The target was a Sel1 repeat family protein from Providencia: MIALSYPLNSIYKKYANKPSDPMAQFYLAEMYFEGKGVSKNYSRAIEWYIKSANQGYADAQLELGYLYYYGDVIKQDKDKASELFKKACLNGIEDYDELCAEWR

The starting binder was a 125-residue nanobody (VHH): QVQLVESGGGSVQAGGSLRLSCAASGNINSIRVYGWFRQGPGKEREGVASIAPLFAHTYYTDSVKGRFTISQDNAKNTIYLQMNSLKPEDTAMYFCAGSLLVRGLRLNADSYSYWGRGTQVTVSS

Structure prediction before any mutation:
């Protein structure tokens, strides 16, 4: 269950009640990652990023790929990071042309 | 826990160049993206350029493409903005910012958690 503790911008409020939608899952992950409207919780953020990424949401695949690459809040796995970067590029991530040239 | 300190601002004639520096210190390992933002007189703050240090991904707002270059020196924890072919409309307070999120590359200010105090750039005709 997602609890809103403080005023949030309209995007987060819009998606708080749609837990199966991949865009909503991505924004829920961001809420937990930053502690916006909920207490910061990296484990829950990662769970929501994974759900969104598994549905093919390119922004979630990109963020999750970076988390696996850095290994600061989840155990590092550069092979999984590489797979996620490639998936994000195949799913049409915008404004990351340099990444997608490297991971084609 | 992150401090960002801008330097290199000043006055220059149109057509000239300036290089801004942003020294980052503190718990910077979590920063996914550094960005430069600016606010001109009577205008809203706008994104200028951003860099994700991993793989050195860069992004530029349309008005500065081809004139400005963002770069990094990881050894010095410093981000640079090389500004060439400056125009009077580039006059603004320039802010360095840091984001914990990769989507900060797109220069949406709401994604940025850390902000410097700014450095003034003035371009005269």
């Amino acid at each position: 269950m997602i609890a809103l503790s403080y005023p949030l911008n309209s995007i987060y409020k819009k998606y708080a009640n749609k837990p199966s939608d991949p865009m909503a899952q991505f924004y829920l992950a961001e809420m937990y990652f930053e502690g916006k409207g909920v207490s910061k919780n990296y484990s829950r953020a990662i769970e929501w990023y994974i759900k969104s990424a598994n549905q093919g949401y390119a922004d979630a695949q990109l963020e999750l790929g970076y988390l696996y690459y850095y290994g600061d809040v989840i155990k590092q796995d550069k092979d999984k990071a590489s797979e996620l970067f490639k998936k994000a590029c195949l799913n049409g991530i915008e404004d990351y042309d340099e990444l997608c040239a490297e991971w084609r | 826990q992150v401090q960002l300190v801008e330097s290199g601002g000043g006055s220059v004639q149109a057509g000239g160049s300036l290089r801004l520096s942003c020294a980052a210190s503190g718990n910077i390992n979590s920063i996914r993206v550094y960005g430069w933002f600016r606010q001109g007189p009577g205008k809203e703050r706008e994104g200028v350029a951003s860099i994700a240090p991993l793989f050195a991904h860069t992004y530029y707002t349309d008005s500065v493409k081809g004139r400005f270059t963002i770069s990094q020196d990881n050894a010095k924890n410093t981000i640079y903005l090389q500004m060439n072919s400056l125009k009077p409309e580039d006059t603004a307070m320039y802010f360095c910012a840091g984001s914990l999120l990769v989507r900060g590359l797109r220069l949406n200010a709401d994604s940025y958690s850390y902000w410097g105090r700014g450095t003034q750039v003035t371009v005269s005709s």

Residues were numbered sequentially along each chain, not by an antibody scheme. The site was largely helical and combined acidic target residues (including E30, E34, D59, E63, D95 and E98) with aromatic and aliphatic ones (including F33, Y66, Y69, Y70, F85, Y96 and L99). The binder reached it with all three CDR loops. Each design was compared with the best so far, called the working design. All structures and binding outcomes here are computational predictions, not assay results.

The first mutation, D110W, replaced a CDR3 aspartate whose backbone hydrogen-bonded to target K36. Predicted association was disfavored relative to the working design. The tryptophan kept that bond and lay against target Y6, L8, I11 and K36, so the added contacts did not explain the decline. D110 was retained.

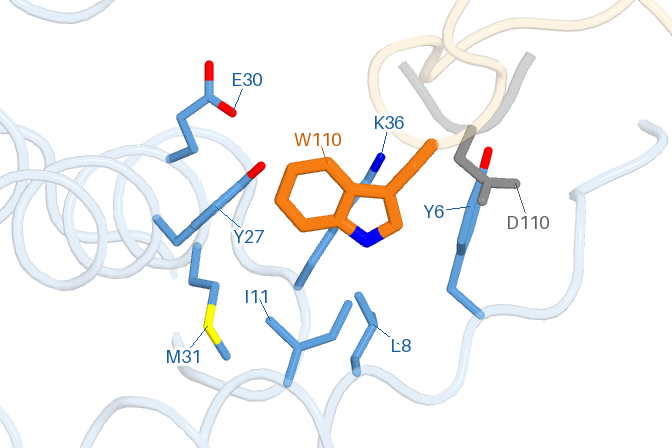
D110W, with the old side chain in gray, the new one in orange and target residues, including Y6, L8, I11 and K36, in blue. The close-ups each come from a single predicted structure, whose polar contacts are dashed; only those that persist from model to model count as bonds in the text.

R106N removed a CDR3 arginine that formed salt bridges with target D59 and D95 and hydrogen-bonded to the backbone of E94. The result was a weaker predicted binder. The asparagine only rested against D95, although binder R103 gained a backbone hydrogen bond to target Y96. A short, neutral side chain probably could not replace a long cation among these acids.

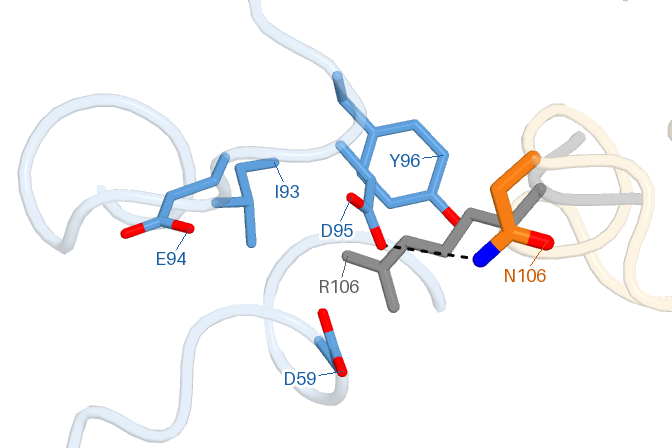
R106N with target D59, E94 and D95.

F55K changed a CDR2 phenylalanine that sat against target Y69, F85, L99 and W103. Due to this mutation, the modelled interaction was severely undermined. The binder could not be placed reliably, plausibly because a charged amine suited this hydrophobic patch poorly.

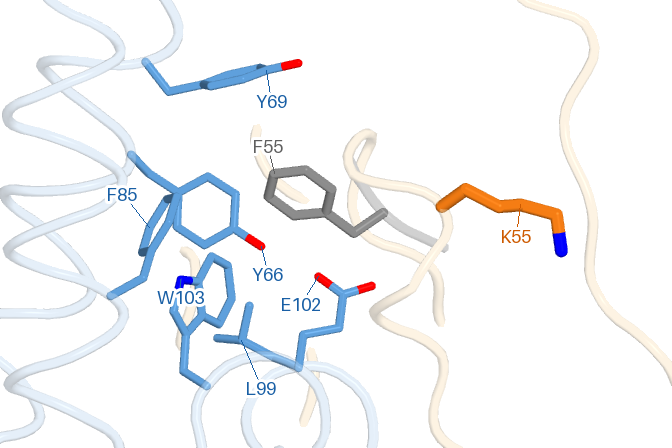
F55K with target Y69, F85, L99 and W103.

H57Y enlarged a CDR2 residue in contact with target E98 and L99. The predictions suggested that this design may well bind less avidly. The tyrosine touched only E98, and binder R106 lost its hydrogen bond to the target E94 backbone. The larger ring may have been difficult to accommodate.

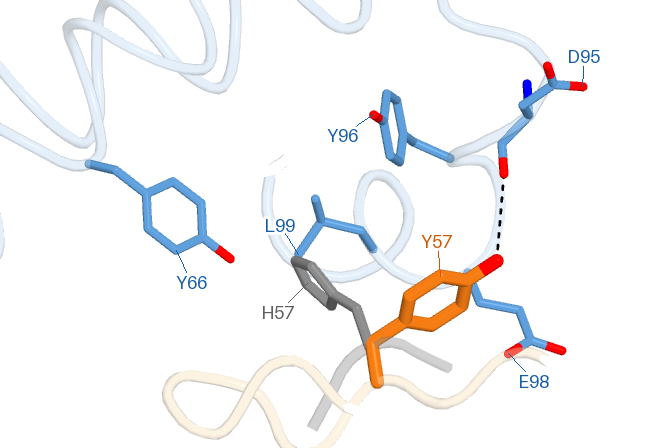
H57Y with target E98 and L99.

L105G removed a CDR3 side chain that leaned on target Y96. Introduced into this binder, it had little effect on predicted binding. The glycine made no lasting contact. Binder H57 gained a hydrogen bond to the target D95 backbone but left E98, and binder F55 left target W103. The leucine appeared dispensable, but with no gain from removing it, it stayed.

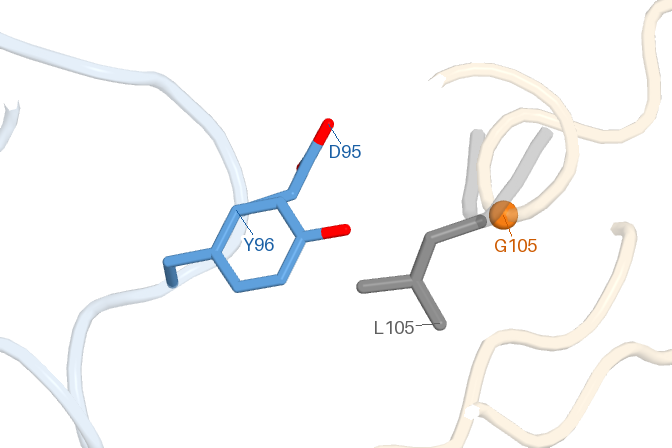
L105G with target D95 and Y96.

S113D altered a CDR3 serine that only grazed target E34. For this design, the computed association was less favorable than for the working design. The aspartate brought a negative charge close to E34, making repulsion the likely cause.

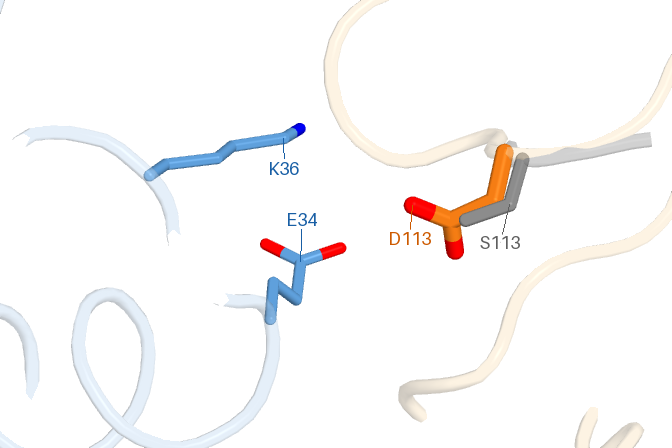
S113D with target E34 and K36.

L101N replaced a CDR3 leucine nestled among target E30, F33, E34 and E63. It gave a far weaker predicted binder. The nanobody moved, and the asparagine held no consistent contact. Binder V102 and R103 lost their backbone hydrogen bonds to target Y96 and E63, respectively, and R103 lost its salt bridge to E30. As asparagine is about the size of leucine, the change in polarity was probably responsible.

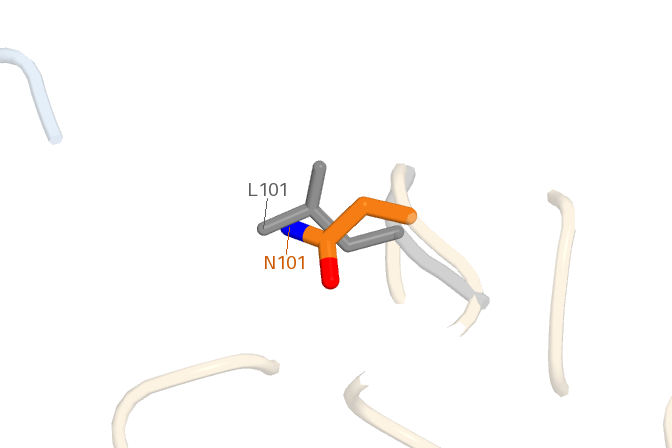
L101N, with the earlier binder superimposed on the new model and no target residue near enough to be drawn.

L101V shortened the same leucine, again at target E30, F33, E34 and E63. The modelled interaction was essentially undisturbed. The valine reached only F33 and E34, suggesting that nonpolar contact with this pair was sufficient. The working design kept L101.

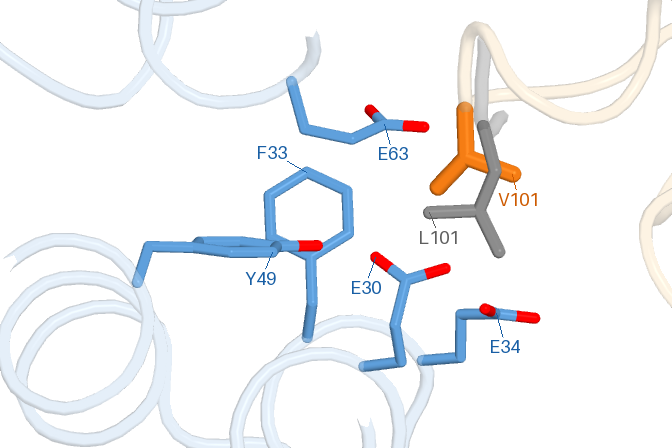
L101V with target E30, F33, E34 and E63.

V102A trimmed a CDR3 valine that touched target L62, E63 and Y66 and hydrogen-bonded through its backbone to E63 and Y96. With this mutation, the binder was predicted to bind more avidly. The alanine kept both bonds and the contacts with L62 and Y66, giving up only the packing against E63. A methyl group may have fitted more easily where the backbone approached the target so closely. This became the working design.

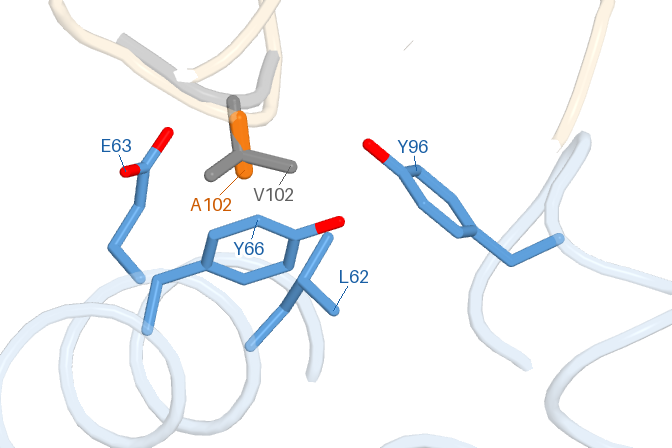
V102A with target L62, E63, Y66 and Y96.

R103S replaced the next arginine, which lay along target F26 and E30, formed a salt bridge with E30 and made a backbone hydrogen bond to E63. The mutation improved predicted binding. The serine preserved the backbone bond and hydrogen-bonded to E30 and E63, while binder H57 gained a bond to the target L99 backbone. A compact hydroxyl may have served these glutamates at less cost than immobilizing a long, flexible arginine. The working design became V102A+R103S.

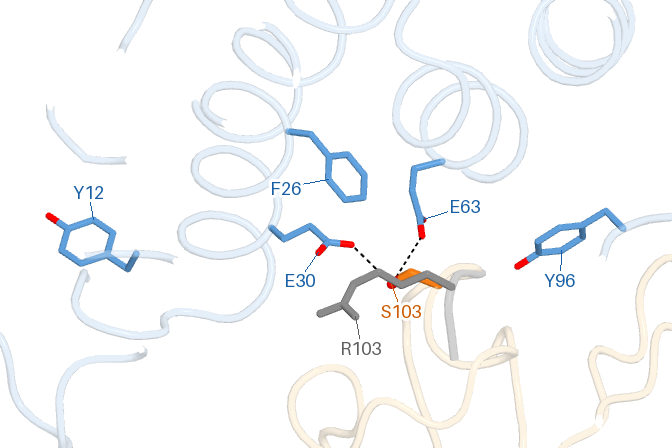
R103S with target F26, E30 and E63.

Y59T changed a CDR2 tyrosine resting on target D95. Association was computed to be disfavored relative to the working design. The threonine made no persistent contact, and binder L101 lost touch with target E30. Threonine was probably too short to reach D95.

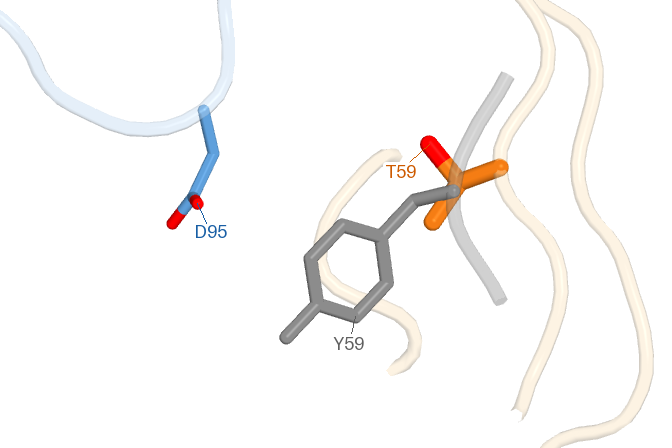
Y59T with target D95.

L101E returned to the leucine among target E30, F33, E34 and E63. This design was a much weaker predicted binder, and no dependable binding geometry emerged. The mutation likely both removed the nonpolar contact with F33 and introduced repulsion from the surrounding glutamates.

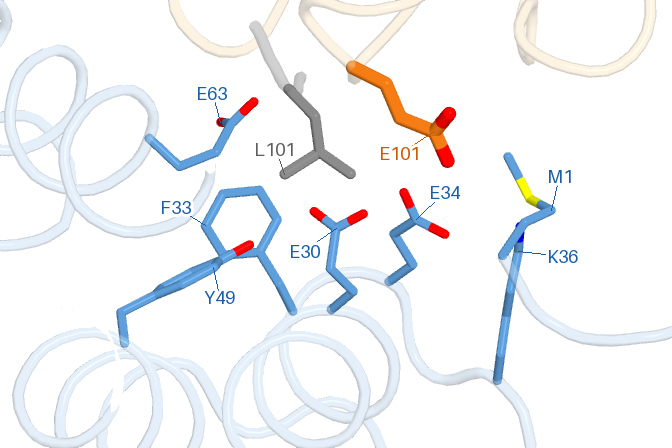
L101E with target E30, F33, E34 and E63.

L101H put an imidazole in place of that leucine, beside the same target glutamates and F33. The predicted interaction was greatly undermined. The histidine contacted E30, F33 and E34 and hydrogen-bonded to E30 and E34, while binder S103 lost its own bond to E30. Those new bonds apparently did not pay for burying a polar ring. Of the substitutions tried here, only the aliphatic valine was tolerated.

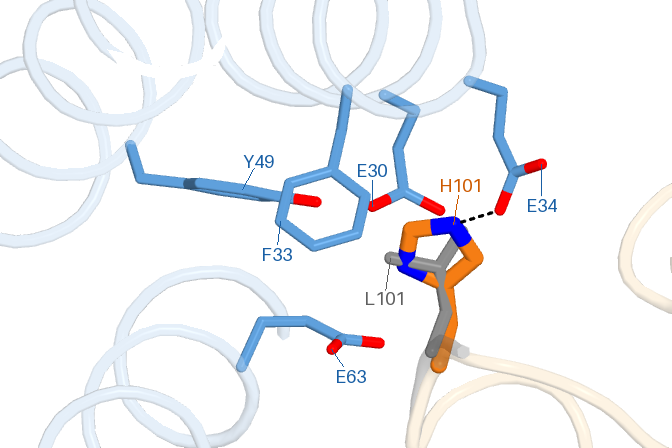
L101H with target E30, F33 and E34.

H57S shrank the CDR2 histidine, which by then touched target Y96, E98 and L99 and hydrogen-bonded to the L99 backbone. According to the predictions, this binder may well bind more avidly. The serine stayed against Y96 and hydrogen-bonded to E98. Binder A52 gained contact with target Y96, and F55 with Y66 and Y96, although the S103 side chain lost its bond to E63 and R106 its bond to the E94 backbone. The smaller residue probably let CDR2 settle closer, consistent with the decline seen for tyrosine. The working design became H57S+V102A+R103S.

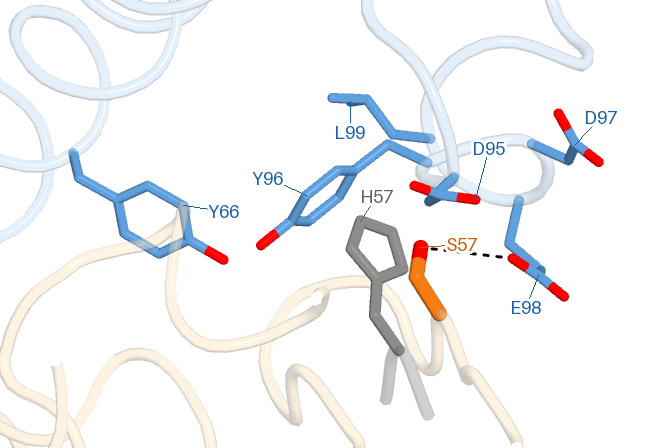
H57S with target Y66, Y96, E98 and L99.

F55L exchanged the phenylalanine, now surrounded by target Y66, F85, Y96 and L99, for an aliphatic residue. It severely impaired predicted binding. The leucine kept those partners and added L62, while binder L54 reached target Y70 and R106 formed a salt bridge with E94. However, binder R32 lost its salt bridge to target D72, S57 its bond to E98, and L101 its contact with F33. Together with F55K, this suggested that the aromatic ring set the seating of the wider interface in a way that hydrophobicity alone could not.

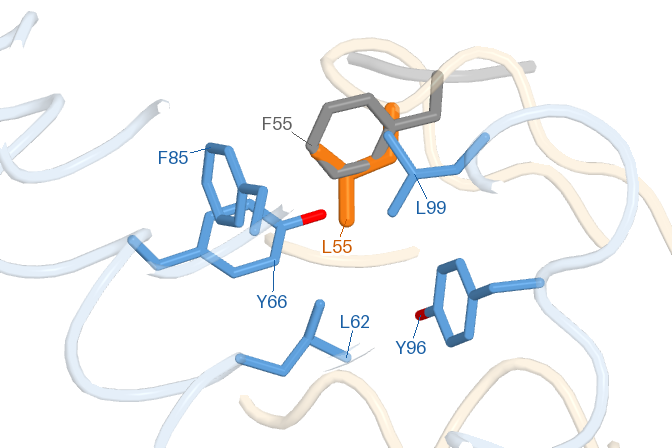
F55L with target L62, Y66, F85, Y96 and L99.

S57G removed the serine side chain that touched target Y96 and hydrogen-bonded to E98. The modelled association was less favorable than for the working design. The glycine merely brushed E98, and a new hydrogen bond from binder S113 to target E34 did not compensate. Small size alone thus seemed insufficient at position 57, where the hydroxyl probably contributed.

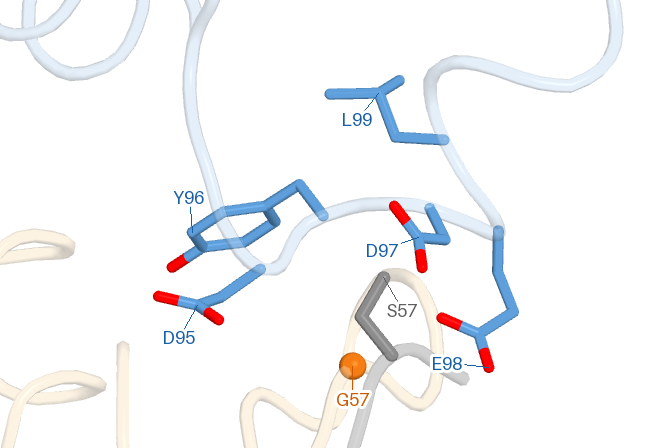
S57G with target Y96 and E98.

L54I changed the branching of a CDR2 leucine lying against target Y66, Y69 and F85. It yielded a weaker predicted binder. The isoleucine kept both tyrosines but lost F85, suggesting that branching nearer the backbone filled this surface less well.

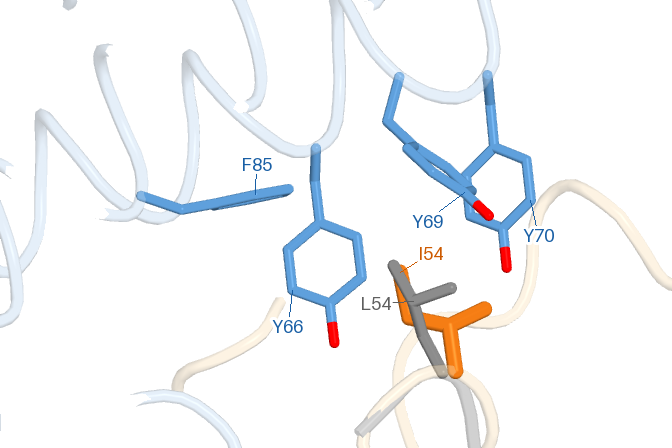
L54I with target Y66, Y69 and F85.

N29S shortened a CDR1 asparagine in contact with target Y70. The computed interaction was largely undisturbed. The serine made only marginal contact with Y70, so this contact probably contributed little. N29 was retained.

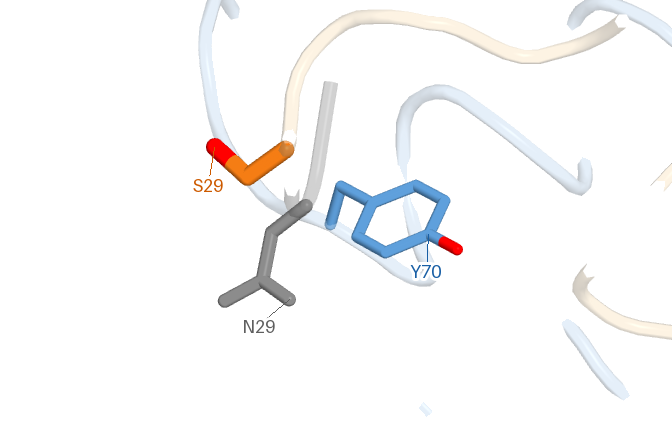
N29S with target Y70.

L54G deleted the leucine side chain facing target Y66, Y69 and F85. With it gone, the binder was expected to bind far less avidly. No trustworthy placement was obtained. Loss of hydrophobic packing was the likely cause, perhaps compounded by a more flexible loop.

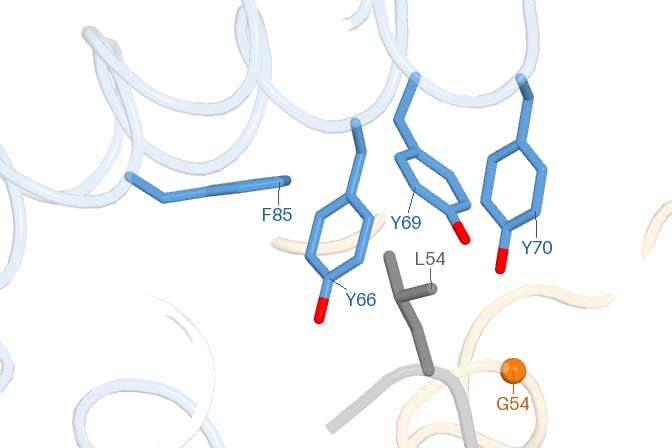
L54G with target Y66, Y69 and F85.

The best design overall was H57S+V102A+R103S, which had a confidently modelled interface and was predicted to bind far better than the starting nanobody: QVQLVESGGGSVQAGGSLRLSCAASGNINSIRVYGWFRQGPGKEREGVASIAPLFASTYYTDSVKGRFTISQDNAKNTIYLQMNSLKPEDTAMYFCAGSLLASGLRLNADSYSYWGRGTQVTVSS

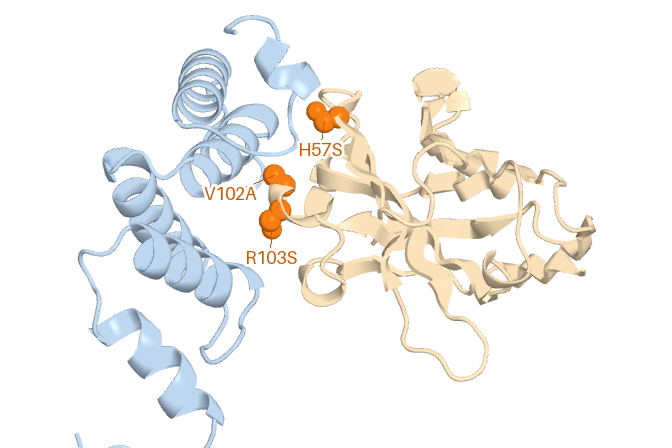
The final complex, with the target in pale blue, the binder in pale orange and the side chains changed by H57S+V102A+R103S as orange spheres.

Overall, the predictions favored a binder with hydrophobic anchors in CDR2 and CDR3. These were leucine at position 54 against target Y66, Y69 and F85, phenylalanine at 55 among Y66, F85, Y96 and L99, and leucine or valine at 101 against F33 and E34. Beside the anchors, small residues were preferred: serine at binder position 57 to hydrogen-bond with target E98, and alanine at 102 and serine at 103, whose backbones bonded to E63 and, for 102, to Y96. Target D95 was better served by the long side chains of binder Y59 and R106, the latter also pairing with D59, than by the shorter ones tried. Binder R32 paired with target D72 but was not varied, and positions 29 and 105 tolerated smaller residues.

The changes to avoid, on these predictions, were polar or charged residues at binder position 101, loss of the ring at 55, isoleucine or glycine at 54, tyrosine or glycine at 57, tryptophan at 110 and an acid at 113 beside target E34. Although the site was acidic, arginine was not preferred everywhere, and the fit of a side chain appeared to matter more than how many neighbors it touched.